# Varying a nanobody against a response regulatory domain

The surface this nanobody covers is a largely hydrophobic patch of short strands, flanked by helices and edged by loops with exposed backbone. It belongs to a response regulatory domain-containing protein from Cytophagales.

Target sequence: MPSISCTLLVDDDDTTNYLNQRLLQRMAVTDTVLVAGNGQEALDLLHTHCEQPTSPTCPTLILLDMKMPRMNGFEFLRAYAQRPPLQNPAVVIIMLTTSLNAQDVSRMQDLPIAGFLTKPLTREKMENILHEHFTAPS

Starting nanobody: QLQLVESGGGLVQAGGSLRLSCTASGSTYWMGWFRQGPGKEREFVAVIFSLEGQIYYVDSVKGRFTISRDNAKNTLYLQMNSLKSEDTAVYYCAARARVDGRNGLYWGKGTRVTVSS

Co-folded model of the target and the binder:
């Protein structure tokens, strides 16, 4: 059984989304992969799949690009945090970034972020997510 | 609830050093230090993330402060060297963690650091 029922990939780069989806499939770590090209698409998918927060397609892992047009990763998280019906209580949200500065870190204290990872997503980084967040006692 | 207990504050002369500790009662996604100086808002100081062990500092403390963590003891440290009067503040340990299936932000009660000139 995969450790993760549903992973949502949120990135405006189609190539990145494709490669990450392929990685997750090869690792067989998630039952379902949802893909959004921007923050609004991500919110729409969450509305569709999280009407019942315990639904197997309501994401328990969100991998979120920090830089996106129109609605960046922080703006998406703020909108998401204001919509409790969309939220799986068990969700793990990881931001993916090429760099992080102190101002970005100070903004995270108000947001439900479990951590940051540098791009690209790799097998090793995904194994670390599983170890830290998905192998704890249920 | 996750509990965070800070220690190590005190009075120190400018140029001196202090080491703060914070013990968490459980596992965390990240742990960090924030501080609130007299009449100021709480500001970020330093953080360490569990996934990659990434460490970040506010610019004003880079090269002077070192954050570290003992995972076996769930204890976070802040080594503060070359202290300046502007470092005077109440220092708060903070952590984000999953407790009872819920992602939450937790704060310690703070430990006072006073830097005299």
């Amino acid at each position: 059984m995969p450790s993760i029922s549903c992973t949502l990939l949120v990135d405006d780069d189609d190539t990145t989304n494709y490669l990450n989806q392929r990685l997750l499939q090869r690792m067989a770590v998630t039952d379902t992969v949802l893909v959004a090209g921007n923050g609004q698409e991500a919110l729409d998918l969450l509305h569709t799949h999280c009407e019942q927060p315990t639904s197997p397609t309501c994401p328990t892992l969100i991998l979120l690009d920090m830089k996106m047009p129109r609605m960046n990763g922080f703006e998406f998280l703020r909108a998401y945090a204001q919509r409790p019906p969309l939220q799986n209580p068990a969700v793990v949200i990881i931001m993916l970034t090429t760099s992080l500065n102190a101002q970005d870190v100070s903004r995270m204290q108000d947001l439900p972020i479990a951590g940051f990872l540098t791009k690209p997503l790799t097998r090793e980084k995904m194994e670390n997510i599983l170890h830290e967040h998905f192998t704890a006692p249920s | 609830q996750l509990q965070l207990v800070e220690s190590g504050g005190g009075l120190v002369q400018a140029g001196g050093s202090l080491r703060l500790s914070c013990t968490a009662s459980g596992s965390t996604y990240w742990m960090g230090w924030f501080r609130q100086g007299p009449g100021k808002e709480r500001e970020f100081v330093a953080v360490i993330f569990s996934l990659e062990g990434q460490i970040y500092y506010v610019d004003s403390v880079k090269g002077r402060f070192t954050i570290s963590r003992d995972n076996a003891k769930n204890t976070l440290y802040l080594q503060m060297n070359s202290l300046k009067s502007e470092d005077t503040a109440v220092y708060y340990c903070a952590a984000r963690a999953r407790v009872d299936g819920r992602n939450g932000l937790y704060w310690g009660k703070g430990t006072r650091v006073t830097v005299s000139s």

Every structure and binding outcome here is predicted, and nothing is measured. Residues are numbered sequentially along each chain, not by an antibody scheme. Each design makes one or two swaps in the incumbent, the best variant so far.

Design 1. Y29Q and N103W together render the binder less sticky toward the target in the prediction. Binder Y29 rests against target A114 and H133, while binder N103 only grazes target P89, V91 and P112. The variant has no reliable pose, so either the lost ring or the added bulk could be responsible. The start remains the incumbent.

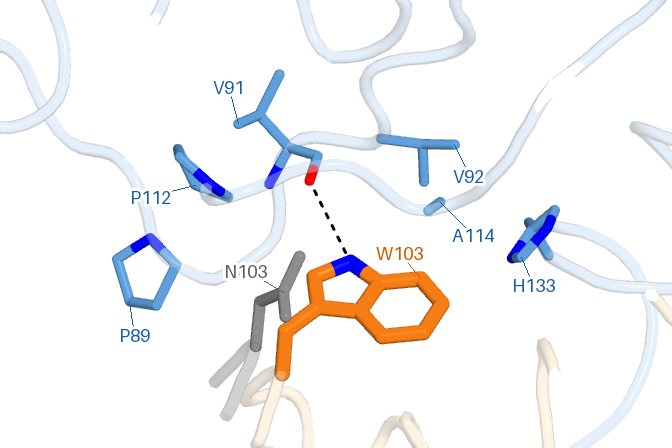
N103W, with the old side chain in gray, the new one in orange, and target residues including P89, V91 and P112 in blue. Only one of the repeated predictions is pictured each time, with dashes for its possible hydrogen bonds; the text counts only contacts that most of the models share.

Design 2. L51R — predicted call: worse. Binder L51 nestles among target I94, L117, N128, I129 and E132, where strands meet a helix. With arginine, the binder cannot be placed confidently. A long, charged side chain probably suits this partly greasy niche poorly, and leucine stays.

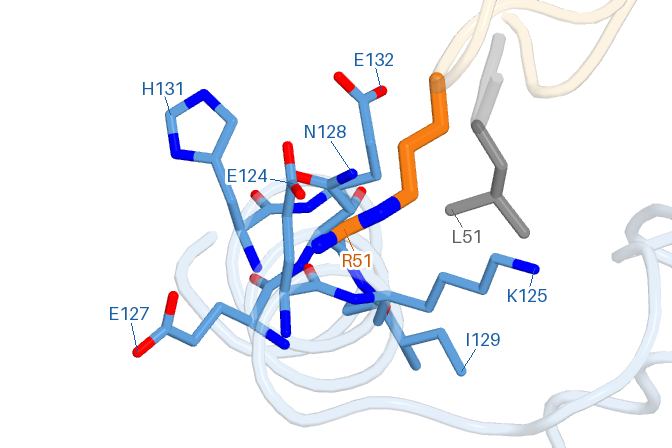
L51R laid onto the earlier pose, near target N128, I129 and E132.

Design 3. Owing to F49S, the complex is predicted to weaken. The ring of binder F49 lies across target M108, G115 and F116. Small, polar serine presumably cannot cover that surface, though its pose is too uncertain to inspect. Phenylalanine is kept.

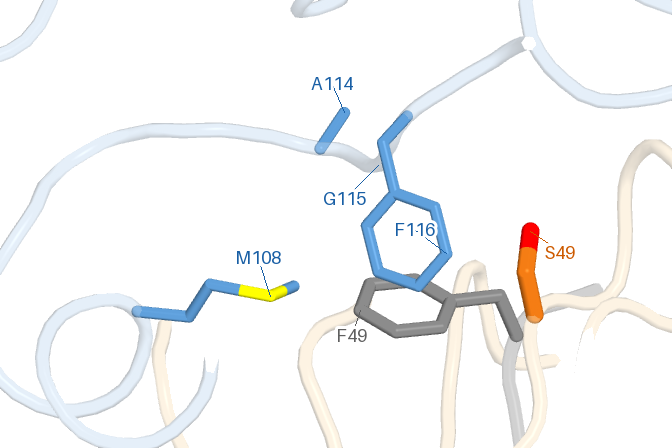
F49S beside target M108, G115 and F116.

Design 4. E52N makes the modelled binder far stickier. Binder E52 leans on target L117, which the shorter asparagine hardly reaches. Elsewhere, binder W30 gains a hydrogen bond to the backbone of target I113, and binder F34 and F44 meet target M108, though F44 leaves target V105. Removing a long, charged side chain from beside a leucine may let the whole face settle. This becomes the incumbent.

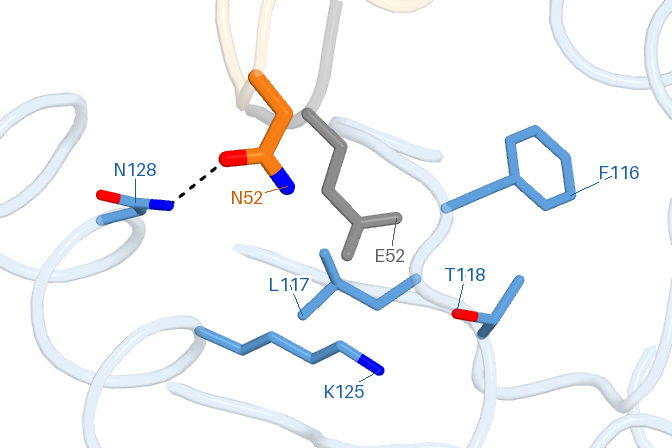
E52N near target L117, K125 and N128.

Design 5. Y29F with R98M — predicted call: better. Binder F29 keeps the tyrosine's contacts with target V92, A114 and H133. Binder M98 still touches target A90 but lacks the arginine's hydrogen bond to its backbone. Binder F44 and F49 also pick up target V105 and M108, respectively. Both swaps reduce polarity, which may suit this patch, but this comparison cannot divide the credit. Both are carried forward.

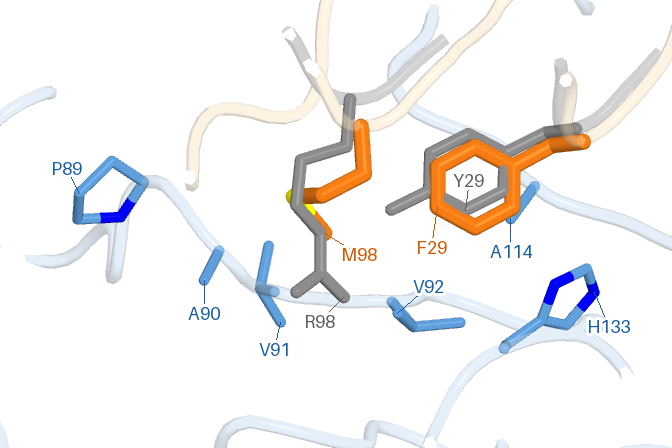
Y29F and R98M, with target A90, V92, A114 and H133.

Design 6. With N52D, the computed complex strengthens. In the incumbent, binder N52 now hydrogen-bonds to target N128, whereas aspartate only brushes target L117 and N128. Binder R96 also loses its hydrogen bond to the backbone of target L111. These contacts do not explain the gain. The D52 variant takes over as incumbent.

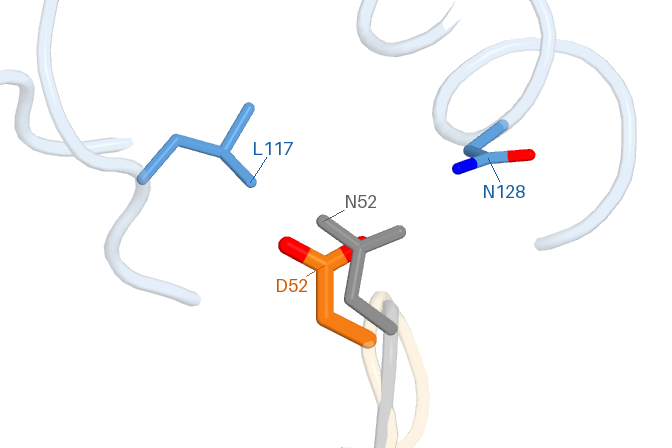
N52D beside target L117 and N128.

Design 7. V47Y and S50N are expected to leave the binder far less sticky. Binder V47 sits against target M108, and binder S50 just reaches target E132. No dependable pose emerges for the pair. Tyrosine may crowd the middle of the interface, but its effect cannot be separated from the asparagine's. Neither is kept.

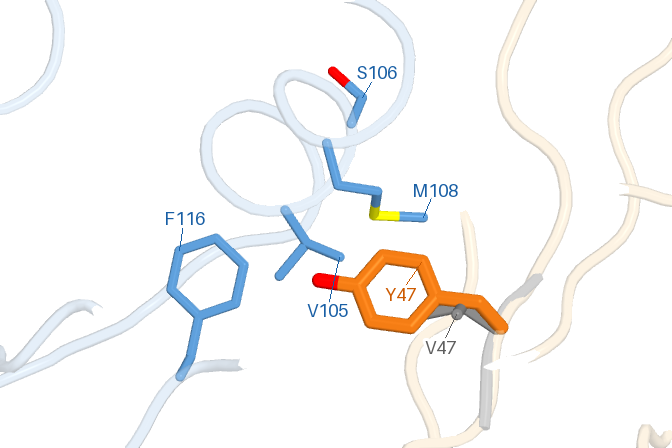
V47Y laid onto the earlier pose, near target V105, M108 and F116.

Design 8. N103D — computed call: far worse. In the incumbent, binder N103 makes a backbone-to-backbone hydrogen bond with target P89 and also bonds to the backbone of target V91. Aspartate is about the same size but lacks the amide's hydrogen-bond donor, a plausible reason why the variant finds no convincing pose. Asparagine stays.

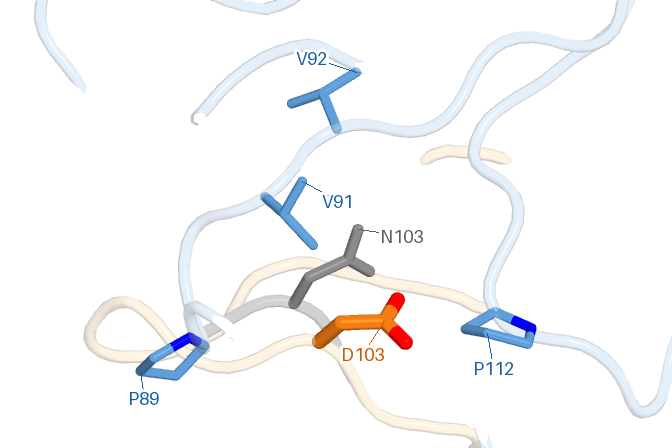
N103D near target P89, V91 and V92.

Design 9. Owing to F29R, the predicted complex weakens sharply. Binder F29 lies against target V92, A114 and H133, and the arginine variant cannot be positioned reliably. A flexible, charged side chain is probably a poor substitute for a flat, nonpolar ring here.

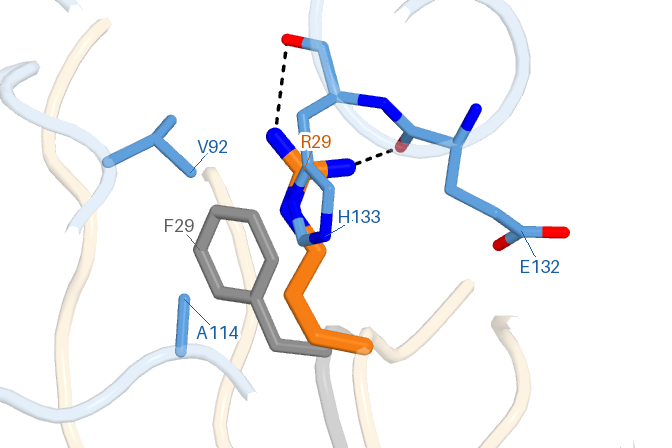
F29R among target V92, A114, E132 and H133.

Design 10. D52I renders the binder less sticky in the model. Isoleucine presses on target L117, which aspartate only skims, and binder R96 regains its bond to the backbone of target L111. Closer contact does not translate into a better prediction, suggesting that this position prefers a short polar group. D52 stays.

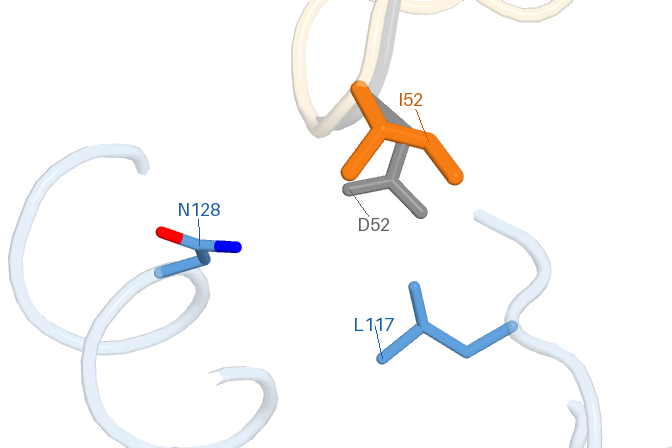
D52I beside target L117 and N128.

Design 11. V47T — predicted call: far worse. Binder V47 touches target M108, while the threonine variant has no trustworthy pose. Threonine nearly matches valine in shape but trades a methyl for a hydroxyl, so the likely cost is burying a polar group against methionine. The incumbent holds.

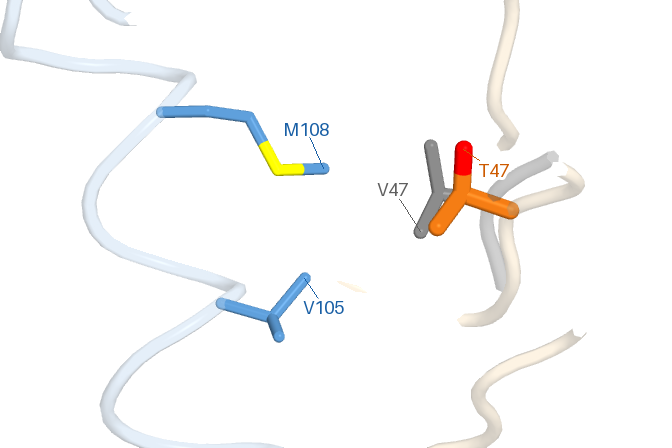
V47T laid onto the earlier pose, beside target V105 and M108.

Design 12. With F29W, the modelled complex weakens greatly. Tryptophan keeps target A114 and H133 but exchanges target V92 for I113. Binder W30 loses its hold on target I113 and A114, and binder F34 leaves target M108, although binder R96 gains bonds to the backbone of target Q109 and L111. The larger ring seems to unsettle its neighbors, and the swap is dropped.

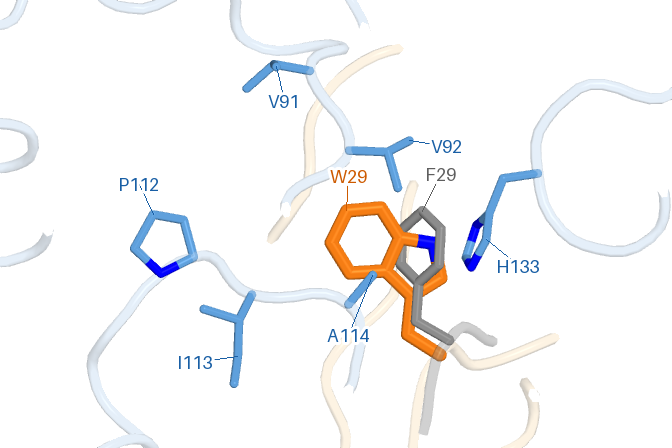
F29W among target V92, I113, A114 and H133.

Design 13. F29Y is predicted to make the binder far less sticky. Tyrosine touches the same target residues, V92, A114 and H133, but binder W30 loses target A114, while binder R96 regains its bond to target L111. This reversal isolates one swap from design 5 and supports keeping F29 in its own right. The extra hydroxyl may simply not fit.

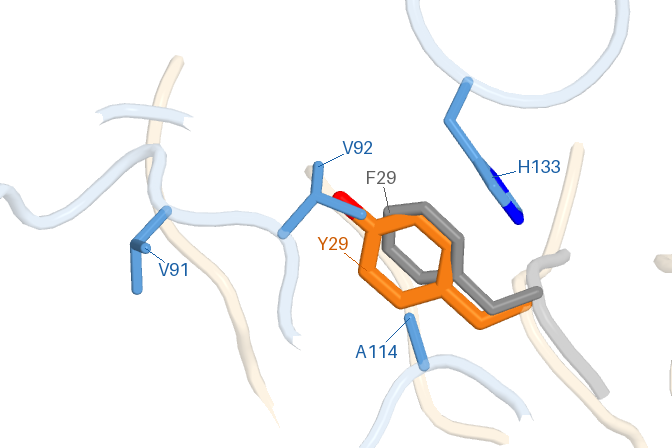
F29Y near target V92, A114 and H133.

Design 14. Y56W with G101M — computed call: far worse. Binder W56 keeps the tyrosine's contacts with target L100 and V105 and adds target N101. Binder G101 scarcely meets target P89 and A90, whereas methionine rests on A90 and forms a backbone hydrogen bond with it. As in design 13, binder W30 loses target A114 and binder R96 gains target L111. The contacts offer no clear explanation, and neither swap is kept.

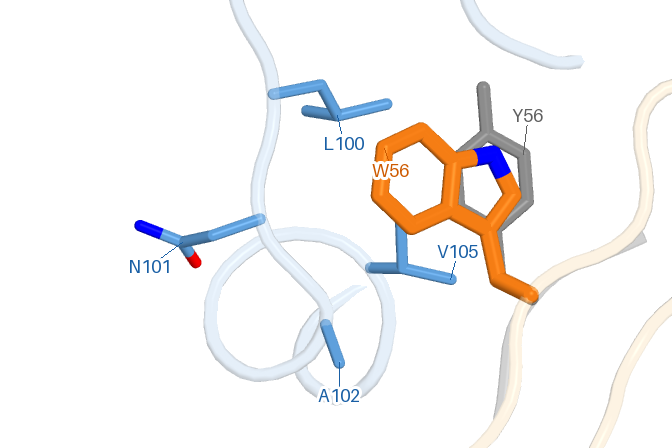
Y56W beside target L100, N101 and V105.

Design 15. Owing to R96A and R102V, the complex is expected to weaken. Binder R96 lies along target P112, while alanine only grazes target I113. Binder position 102 touches target P89 either way. Binder L105 gains target Q109, but binder F34 loses target M108. Lost packing may matter, though two positive charges also disappear at once. Both arginines stay.

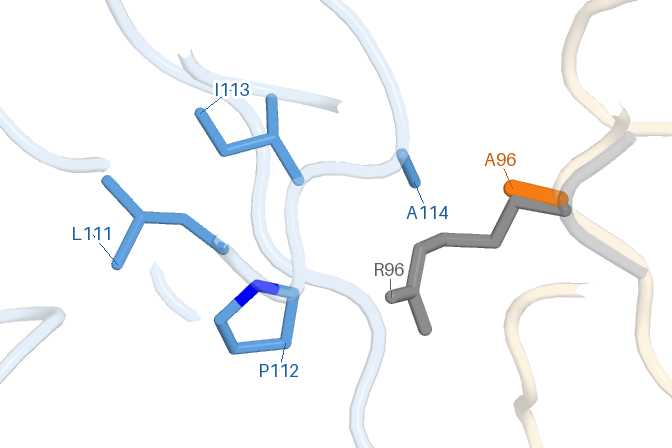
R96A near target L111, P112 and I113.

Design 16. D52P leaves the modelled binder far less sticky. Aspartate lightly touches target L117 and N128, and proline is similarly distant from target F116 and L117. Binder L51 and R96 gain contacts, but binder W30 loses target A114, and binder F34 and F44 both leave target M108. Proline's rigid backbone may reshape the loop and shift the binder. The incumbent holds.

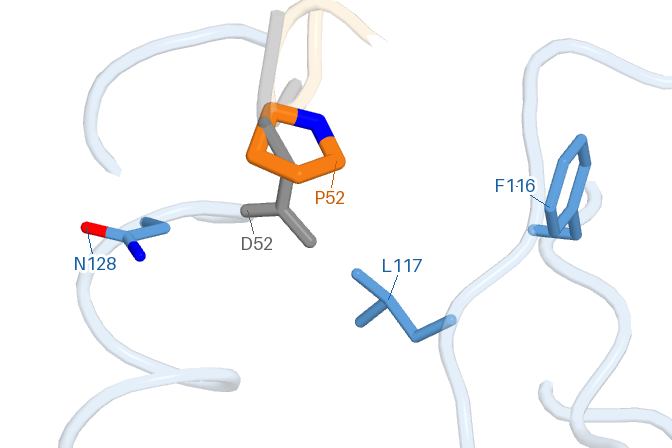
D52P near target F116, L117 and N128.

Design 17. G101A with L105H — predicted call: far worse. Binder G101 makes only glancing contact with target P89 and A90, as does binder L105 with target Q109. The variant's pose is unresolved, and such light contacts do not explain the loss. One or both residues may support the binder's own loop shape, and both stay.

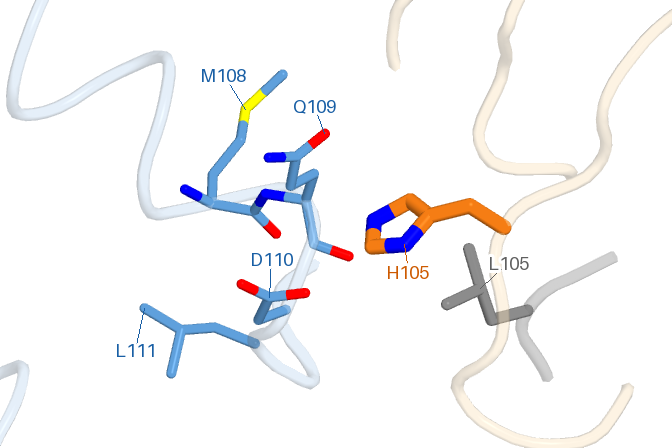
L105H near target M108, Q109 and D110.

Design 18. With D52K, the computed complex weakens greatly. Binder D52 sits at the fringe of target L117 and N128, and lysine yields no credible pose. Its length and positive charge may be unwelcome near target K125, so aspartate is retained.

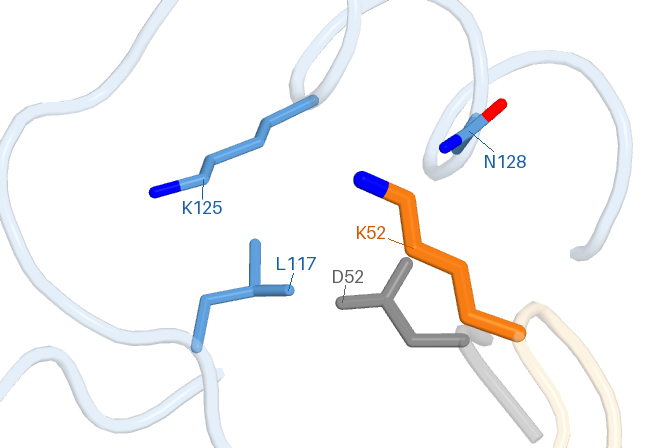
D52K laid onto the earlier pose, near target L117, K125 and N128.

The best of the series is design 6, which carries Y29F, E52D and R98M. It is predicted to bind far better than the start, and its interface is modelled with confidence.

Final nanobody: QLQLVESGGGLVQAGGSLRLSCTASGSTFWMGWFRQGPGKEREFVAVIFSLDGQIYYVDSVKGRFTISRDNAKNTLYLQMNSLKSEDTAVYYCAARAMVDGRNGLYWGKGTRVTVSS

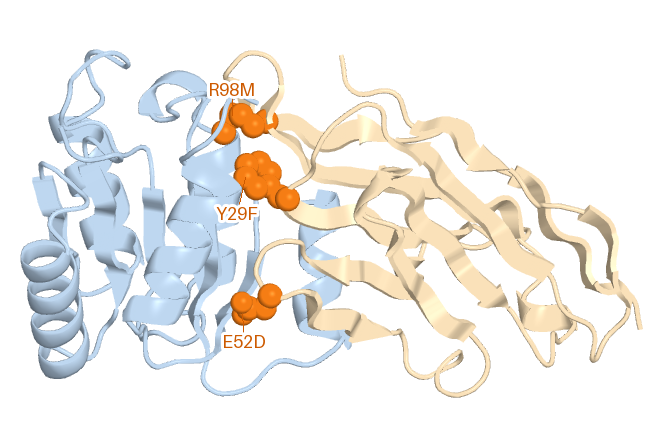
The whole final complex, with the target in pale blue, the binder in pale orange, and the side chains changed by Y29F, E52D and R98M as orange spheres.

What does this target want from a binder? The predictions favor a closely fitted hydrophobic center. Binder W30, F34, F44 and V47 surround target M108, binder F49 and Y56 meet target V105, and binder L51 fills the niche by target I94, L117 and I129. Polar or charged replacements at binder positions 47, 49 and 51 all fare worse. At binder position 29, phenylalanine is strongly favored over tyrosine, tryptophan and arginine.

Around that center, the favored design hydrogen-bonds to the target's loop backbone, through binder W30 to target I113 and binder N103 to target P89 and V91. Aspartate is best avoided at binder position 103, yet it leads at position 52. There the predictions favor a short polar side chain, with aspartate ahead of asparagine, and disfavor glutamate, isoleucine, proline and lysine. They also caution against chasing extra contact, since several variants touch the target in new places and still rank lower.